Biochemist: The target is a bacterial acyl carrier protein, the kind of small protein that ferries acyl chains between enzymes.

Target sequence: MTELRETVRQFILANFLQGEDPSNLTDDTELKESGILDSLSTLKLVSFLEETFKVEFEANDLDAGNLASLASIEKLVRSKQK

Starting binder, a 122-residue nanobody: QVQLQESGGGLVQAGGSLRLSCAASGRLYSNTIMGWFRQAPGKEREFVAAVLATGRVSYNADSVKGRFTISRDNAKNTVSLQMNSLKPEDTAVYYCAAIPAYITSEGEPDYWGQGTQVTVSS

Co-folded model of the target and the binder:
């Protein structure tokens, strides 16, 4: 797991999954289907990503496929770091 | 300390429109999300709409998508909710909220307004 992906994983655990077993969040976890990301938690995640990785998102970037998993989020962030 | 003051509530007929406004007094963290929640009698408070600190990205609950528009003026520390095509089921107390996007070492709390009543008659 890359440093970027681990940073995102720790954010999700600390902010959206307090008290849950950390092993319940894997690279394969479907973040929206599992209920981890809803409307508000998605906005919190996007705000964190913009500040932490110094990137800017557009509304299209928030499509469900782009935020479906830790791997998808990593791809999205890296696509904005160029 | 931050205080939130809502305005713009009232009585309106079904199909009508209202515009809610919320002004924050005090200093918000740069990562603060502003938005609206509502609570009908006997129901849990539910998310309505919110917008990021930049004002570029917003999200609406499915039940109000296409009818409500949230906007934010960071120079005035205000957030507004334009509510169109109102239905009786939109009747609720609407609360403005200012929510830090993520936990910081300082533990900044969520801030809530006192609420403004919106009543939609049939």
């Amino acid at each position: 797991m890359t440093e970027l992906r681990e940073t995102v994983r720790q954010f999700i655990l600390a902010n959206f999954l307090q008290g849950e077993d950390p092993s319940n969040l894997t690279d394969d976890t479907e973040l929206k289907e599992s209920g981890i990301l809803d409307s508000l938690s998605t906005l919190k995640l996007v705000s964190f990503l913009e500040e932490t990785f110094k990137v800017e998102f557009e509304a299209n970037d928030l499509d469900a496929g782009n935020l479906a998993s830790l791997a998808s989020i990593e791809k999205l962030v890296r696509s904005k770091q160029k | 300390q931050v205080q939130l003051q809502e305005s713009g509530g009232g009585l309106v007929q079904a199909g009508g429109s209202l515009r809610l406004s919320c002004a924050a007094s005090g200093r918000l963290y740069s990562n603060t999300i502003m938005g609206w929640f509502r609570q009908a009698p006997g129901k849990e408070r539910e998310f309505v709409a919110a917008v990021l600190a930049t004002g570029r990205v917003s999200y609406n609950a499915d039940s109000v998508k296409g009818r409500f528009t949230i906007s934010r003026d960071n120079a005035k520390n205000t957030v507004s909710l334009q509510m169109n095509s109102l239905k009786p089921e939109d009747t609720a107390v609407y609360y403005c909220a200012a929510i830090p996007a993520y936990i910081t070492s300082e533990g900044e709390p969520d801030y809530w307004g006192q609420g403004t009543q919106v009543t939609v008659s049939s």

Where does the nanobody sit?

Structural biologist: Mainly on helices, covering the target's Phe11, Asn15, much of Ser39 to Glu51, Ala59 and Leu62, plus a loop from Glu56 to Glu58. Numbering runs sequentially along each chain, with no antibody scheme. Every structure and effect on binding here is a computational judgment, not a measurement.

Biochemist: Is L52I, in CDR2, likely to hurt the interaction?

Structural biologist: No, it is predicted to help, and this variant becomes the parent sequence. The binder's Leu52 rests against the target's Leu43, Val46 and Ser47. Ile52 keeps only Leu43, while the binder's Tyr59 picks up the target's Thr42. The branched side chain may seat the loop better despite touching less.

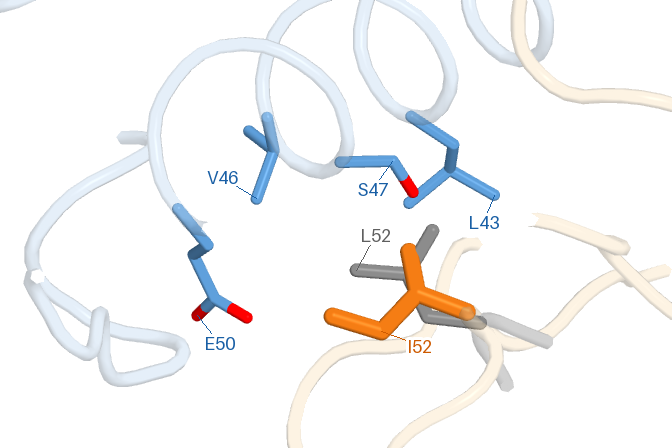
L52I beside the target's Leu43, Val46, Ser47 and Glu50, with the old side chain gray, the new one orange and target residues blue. Throughout, dashed lines are the polar contacts of just the one model drawn; a bond that most other predictions lack is treated as absent in the text.

Biochemist: Does R56Y, also in CDR2, loosen the binder's hold?

Structural biologist: Yes, the modelled hold is reduced. The binder's Arg56 forms a salt bridge with the target's Glu50 and a hydrogen bond to its Phe57 backbone. Tyrosine loses both, keeping only contact with the target's Glu56. This acidic patch seems to want a positive charge, and arginine stays.

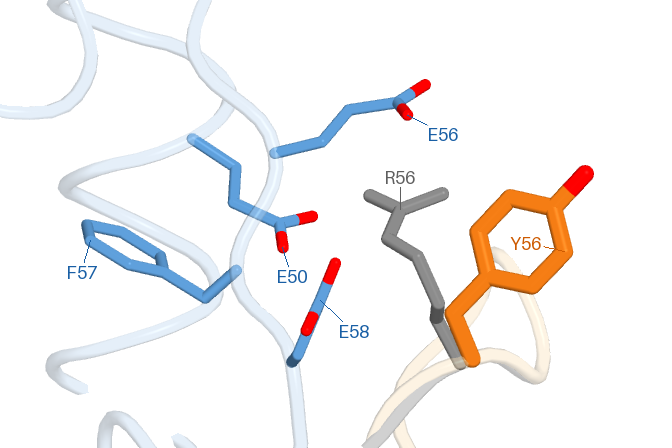
R56Y with the target's Glu50, Glu56, Phe57 and Glu58.

Biochemist: Does S30A, in CDR1, make a worse binder than the parent sequence?

Structural biologist: No, predicted binding is about the same. Neither serine nor alanine touches the target consistently, so the hydroxyl probably contributes little. The binder keeps Ser30.

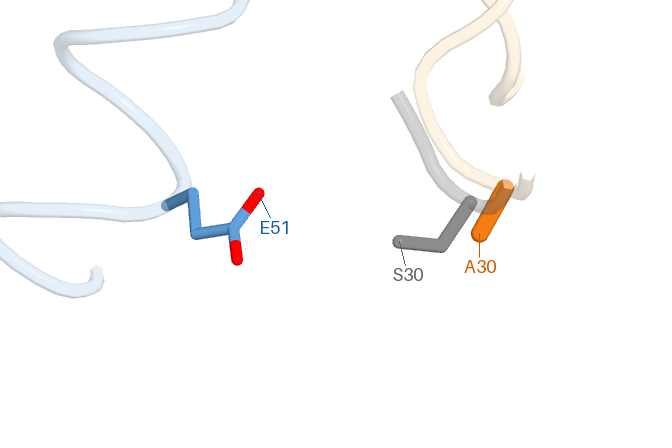
S30A with the target's Glu51.

Biochemist: Does Y102F, in CDR3, enhance affinity?

Structural biologist: No, computed affinity is comparable. The binder's Tyr102 lies against the target's Phe11 and Phe48 and hydrogen-bonds to its Glu51. Phenylalanine gives up that bond but touches all three, along with the target's Ser47. The ring appears to matter more than the hydroxyl. Tyrosine remains.

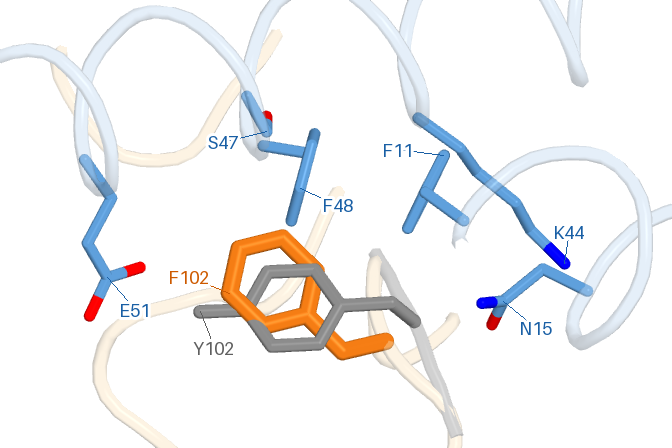
Y102F among the target's Phe11, Ser47, Phe48 and Glu51.

Biochemist: Is I103L, next door, expected to increase affinity?

Structural biologist: No change is expected. The binder's Ile103 leans on the target's Asn15 and hydrogen-bonds to it through the backbone, whereas leucine only grazes it. That contact looks dispensable, though the mutation isn't adopted.

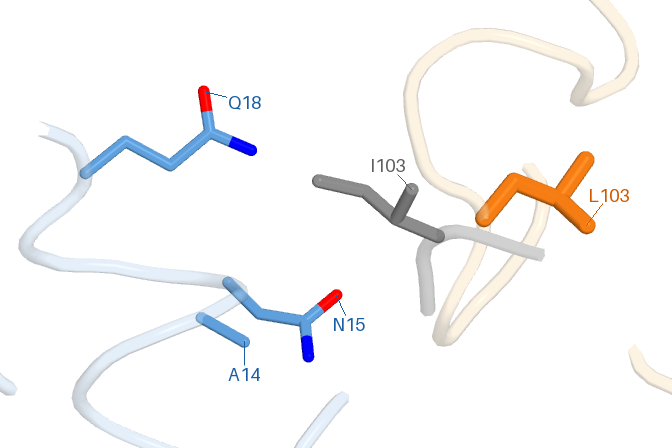
I103L near the target's Ala14, Asn15 and Gln18.

Biochemist: Is the effect of Y59I, in CDR2, positive, negative or null?

Structural biologist: Positive in the prediction, so it joins L52I in the parent sequence. The binder's Tyr59 contacts the target's Ser39, Thr42 and Leu43. Isoleucine keeps these and adds the target's Leu62. A compact aliphatic group plausibly fits between the two leucines better than a long ring with a polar tip.

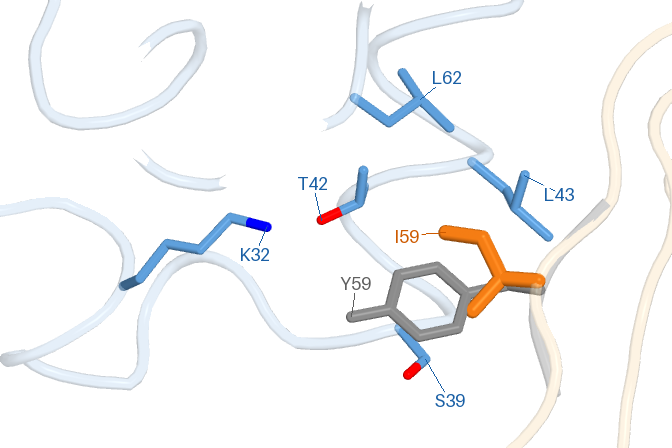
Y59I with the target's Ser39, Thr42, Leu43 and Leu62.

Biochemist: Is I52D/P100G, spanning CDR2 and CDR3, likely to hurt?

Structural biologist: Yes, the predicted damage is large, and both mutations are dropped. The binder's Asp52 loses isoleucine's contact with the target's Leu43 and puts a negative charge near its Glu50. Gly100, like the binder's original proline, merely brushes the target's Lys44. Repulsion and lost packing are plausible causes, but glycine could also loosen CDR3, and the pair doesn't separate these effects.

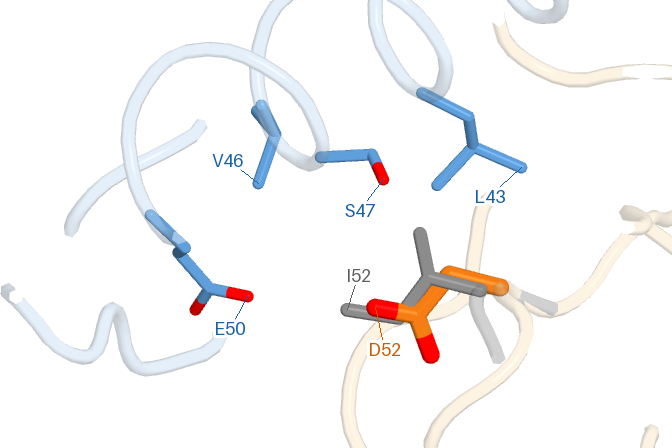
I52D beside the target's Leu43, Val46, Ser47 and Glu50.

Biochemist: Does V57L/I103P, again one mutation in each of those loops, weaken the hold?

Structural biologist: No, the modelled hold becomes firmer, and both enter the parent sequence. The binder's Val57 touches the target's Leu62, while the longer Leu57 lies against the target's Phe57 and Glu58. Pro103 gives up the hydrogen bond to the target's Asn15, and the binder's Tyr102 gains packing against the target's Ser47 and Glu51. Leucine's reach or proline's stiffness could be responsible; this variant can't say which.

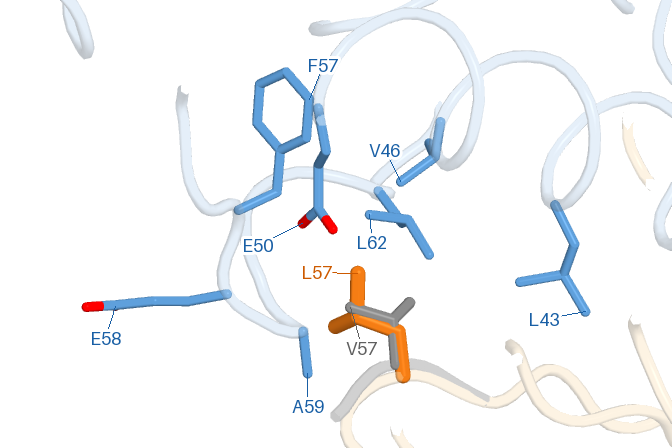
V57L with the target's Phe57, Glu58 and Leu62.

Biochemist: Is the binder worse after Y102N?

Structural biologist: Yes, it is predicted to bind worse. The binder's Tyr102 now spans the target's Phe11, Ser47, Phe48 and Glu51, and asparagine retains only Phe11. A new hydrogen bond from the binder's Asn31 to the target's Glu51 doesn't make up the difference. Since phenylalanine is tolerated, the missing aromatic surface is the likely cause. Tyr102 stays.

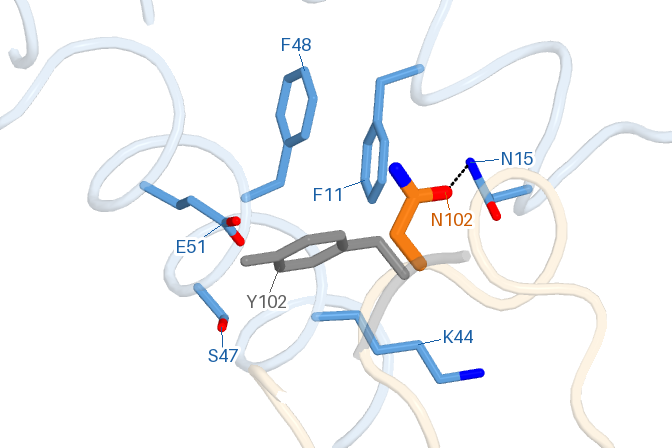
Y102N among the target's Phe11, Ser47, Phe48 and Glu51.

Biochemist: Does P100D give higher affinity than the parent sequence?

Structural biologist: No, computed affinity is diminished, so proline is kept. Either residue only skims the target's Lys44, so direct contacts explain little. The binder's Ile33 does lose the target's Leu40, and proline may be holding CDR3 in a shape that supports the surrounding interface.

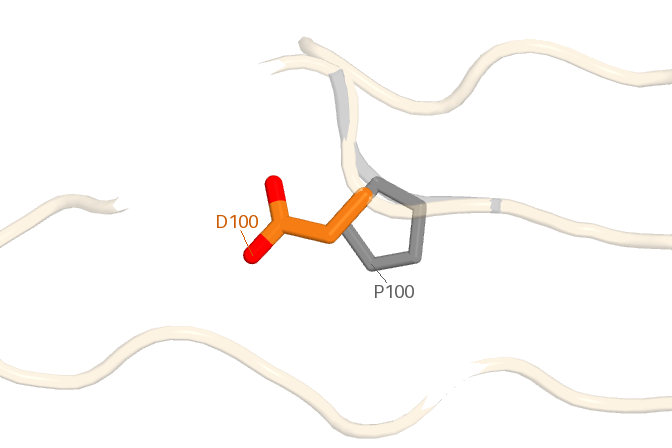
P100D, with no target residue close enough to be drawn.

Biochemist: Should the double reversion L57V/I59Y increase affinity?

Structural biologist: No, a large decrease is expected, and the parent sequence stands. The binder's Val57 touches the target's Phe57 and Leu62 but misses Glu58, while the binder's Tyr59 loses isoleucine's contact with that Leu62. Pro103 is still present, so it evidently can't sustain the predicted gains without this CDR2 pair.

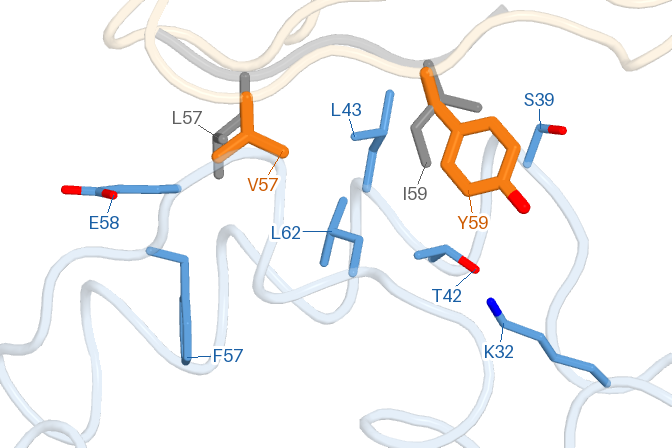
L57V/I59Y with the target's Thr42, Leu43, Phe57, Glu58 and Leu62.

Biochemist: Which way does I52P move affinity, if at all?

Structural biologist: The predicted effect is strongly negative. Proline touches the target's Leu43 just as isoleucine does, so the contacts don't account for it. Proline restricts the backbone and lacks an amide hydrogen, which might distort CDR2. The binder keeps Ile52.

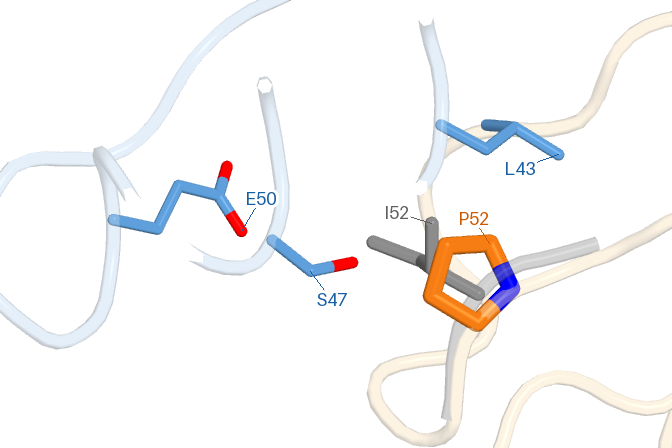
I52P near the target's Leu43, Ser47 and Glu50.

Biochemist: Is S58Y, in the same loop, likely to harm the interaction?

Structural biologist: No, the predicted interaction stays much the same. The binder's Ser58 hardly meets the target's Leu43, and tyrosine makes only glancing contact with that residue and the target's Leu62. The extra bulk seems to find little to do, and serine remains.

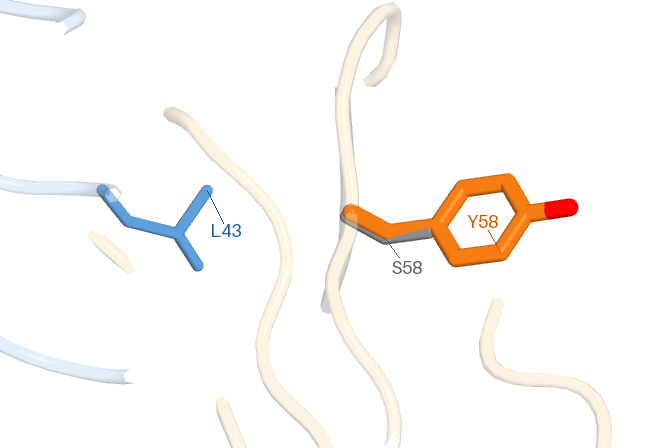
S58Y with the target's Leu43.

Biochemist: Does I59Y alone reduce the hold?

Structural biologist: Yes, the modelled hold is weaker, so isoleucine stays. The binder's Tyr59 gains a hydrogen bond to the target's Lys32 but again loses its Leu62, suggesting that nonpolar fit is worth more here. The drop is smaller than with L57V/I59Y, which implies that the binder's Leu57 contributes too.

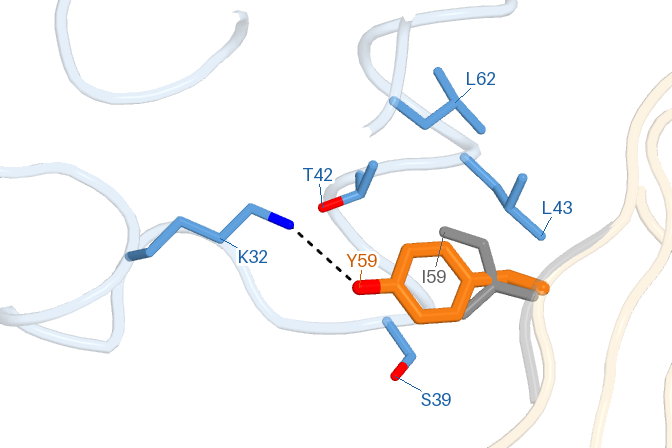
I59Y with the target's Lys32, Ser39, Thr42, Leu43 and Leu62.

Biochemist: Does L57F make a worse binder?

Structural biologist: Yes, far worse in the prediction. The ring keeps leucine's contacts with the target's Phe57 and Glu58 and adds its Val46, Ala59 and Leu62. However, the binder's Ile59 loses that same Leu62. Phenylalanine may be too bulky, crowding out its neighbor, and the binder retains Leu57.

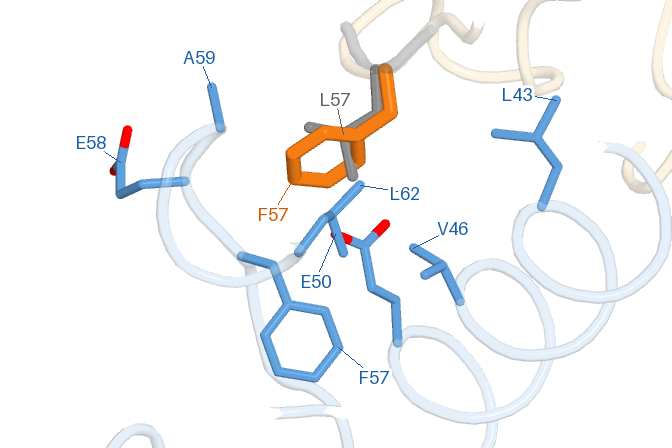
L57F among the target's Val46, Phe57, Glu58, Ala59 and Leu62.

Biochemist: Back in CDR3, does A101S enhance affinity?

Structural biologist: No, computed affinity falls, and alanine is kept. The binder's Ala101 sits lightly by the target's Phe11, Lys44 and Ser47. Serine presses against Lys44 and hydrogen-bonds to Ser47, but the binder's Tyr102 loses its own contact with that Ser47. The new bond may come at the ring's expense.

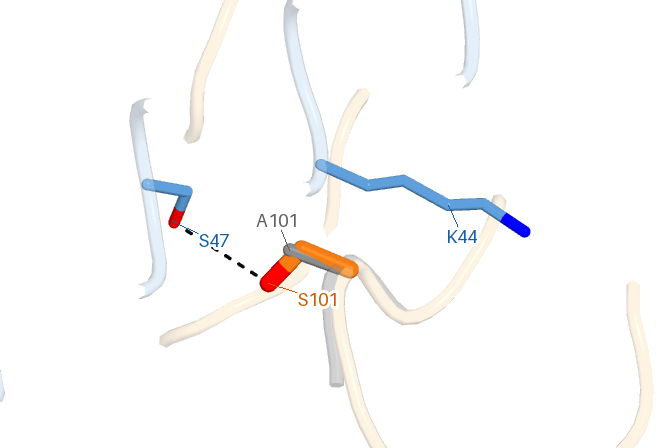
A101S beside the target's Lys44 and Ser47.

Biochemist: Is A101Y expected to raise affinity?

Structural biologist: No, a decrease is expected, and it isn't carried forward. Unlike alanine, the binder's Tyr101 settles against the target's Phe11, Ser47 and Phe48, hydrogen-bonding to the Phe48 backbone. Meanwhile the binder's Tyr102 loses the target's Ser47 and Glu51. The two rings appear to compete for one surface.

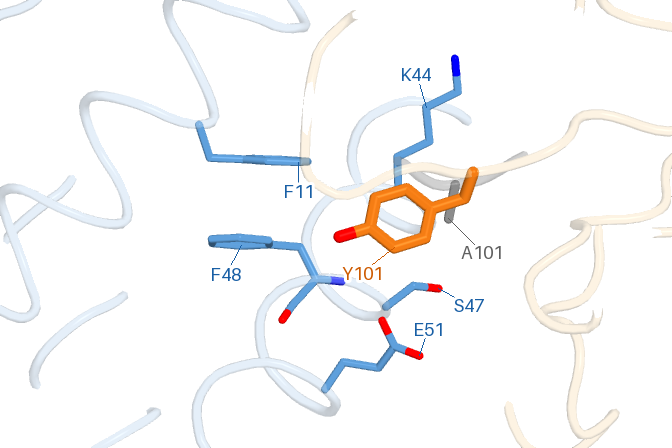
A101Y with the target's Phe11, Ser47, Phe48 and Glu51.

Biochemist: Is the effect of A101R positive, negative or null?

Structural biologist: Negative, by the prediction, so Ala101 remains. Arginine lies along the target's Lys44, Ser47 and Phe48, with a hydrogen bond to Ser47 and a salt bridge to Glu51. Yet the binder's Tyr102 again loses Ser47 and Glu51. Even a well-matched charge doesn't seem to repay disturbing that ring.

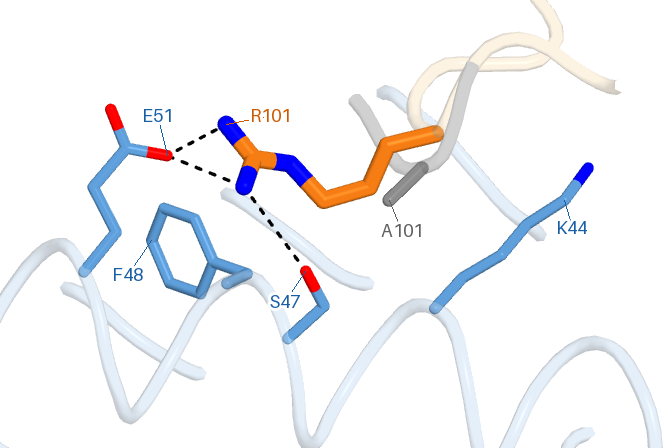
A101R with the target's Lys44, Ser47, Phe48 and Glu51.

Biochemist: Is R56N/A101Q likely to hurt the interaction?

Structural biologist: Yes, it is predicted to hurt badly, and neither mutation is kept. The binder's Asn56 has no lasting target contact, forfeiting arginine's salt bridge and hydrogen bond. Its Gln101 touches the target's Ser47 and forms a backbone hydrogen bond there, while its Tyr102 loses the target's Phe11 and Ser47. Both changes echo earlier losses, but their shares can't be separated.

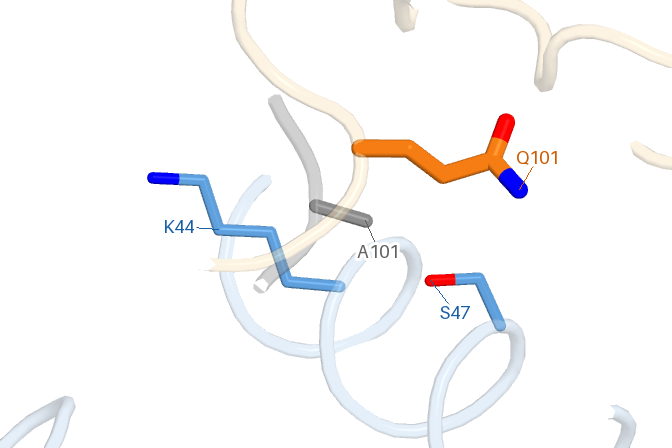
A101Q beside the target's Lys44 and Ser47.

Biochemist: Which design comes out best overall?

Structural biologist: The one carrying L52I/V57L/Y59I/I103P. It is predicted to bind far better than the starting nanobody, and its interface is modelled with confidence.

Final sequence: QVQLQESGGGLVQAGGSLRLSCAASGRLYSNTIMGWFRQAPGKEREFVAAVIATGRLSINADSVKGRFTISRDNAKNTVSLQMNSLKPEDTAVYYCAAIPAYPTSEGEPDYWGQGTQVTVSS

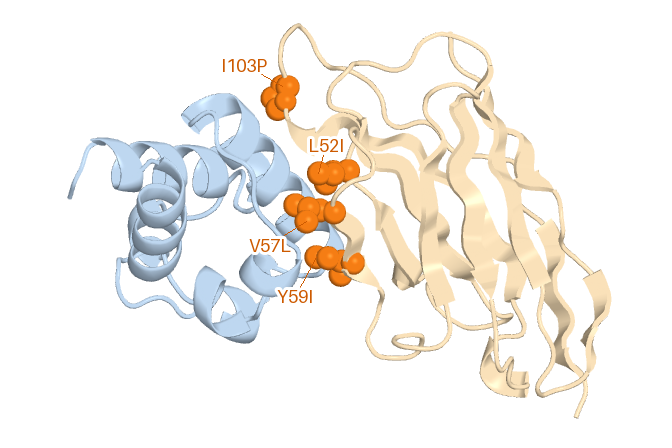
The final complex, with the target pale blue, the binder pale orange and the side chains that differ from the start as orange spheres.

Biochemist: So what does this target want from a binder?

Structural biologist: The predictions favor medium-sized aliphatic side chains in CDR2: Ile52 on the target's Leu43, Ile59 between its Leu43 and Leu62, and Leu57 against its Phe57 and Glu58. They also favor arginine at binder position 56, paired with the target's Glu50, and an aromatic ring at 102, over the target's Phe11 and Phe48. Beside that ring, Ala101 is best left small and Pro100 left in place. The binder's Ile33, Phe47 and Ile99 cover the target's Leu40, though no variant tests them. Binder positions 30, 58 and 103 tolerate the single swaps tried, and Pro103's own contribution is unresolved.

In the binder, the predictions argue against proline and probably a negative charge at 52, aromatic rings at 57 or 59, and anything larger than alanine at 101. On this surface, a new contact tends to be a poor bargain when it displaces a well-seated neighbor.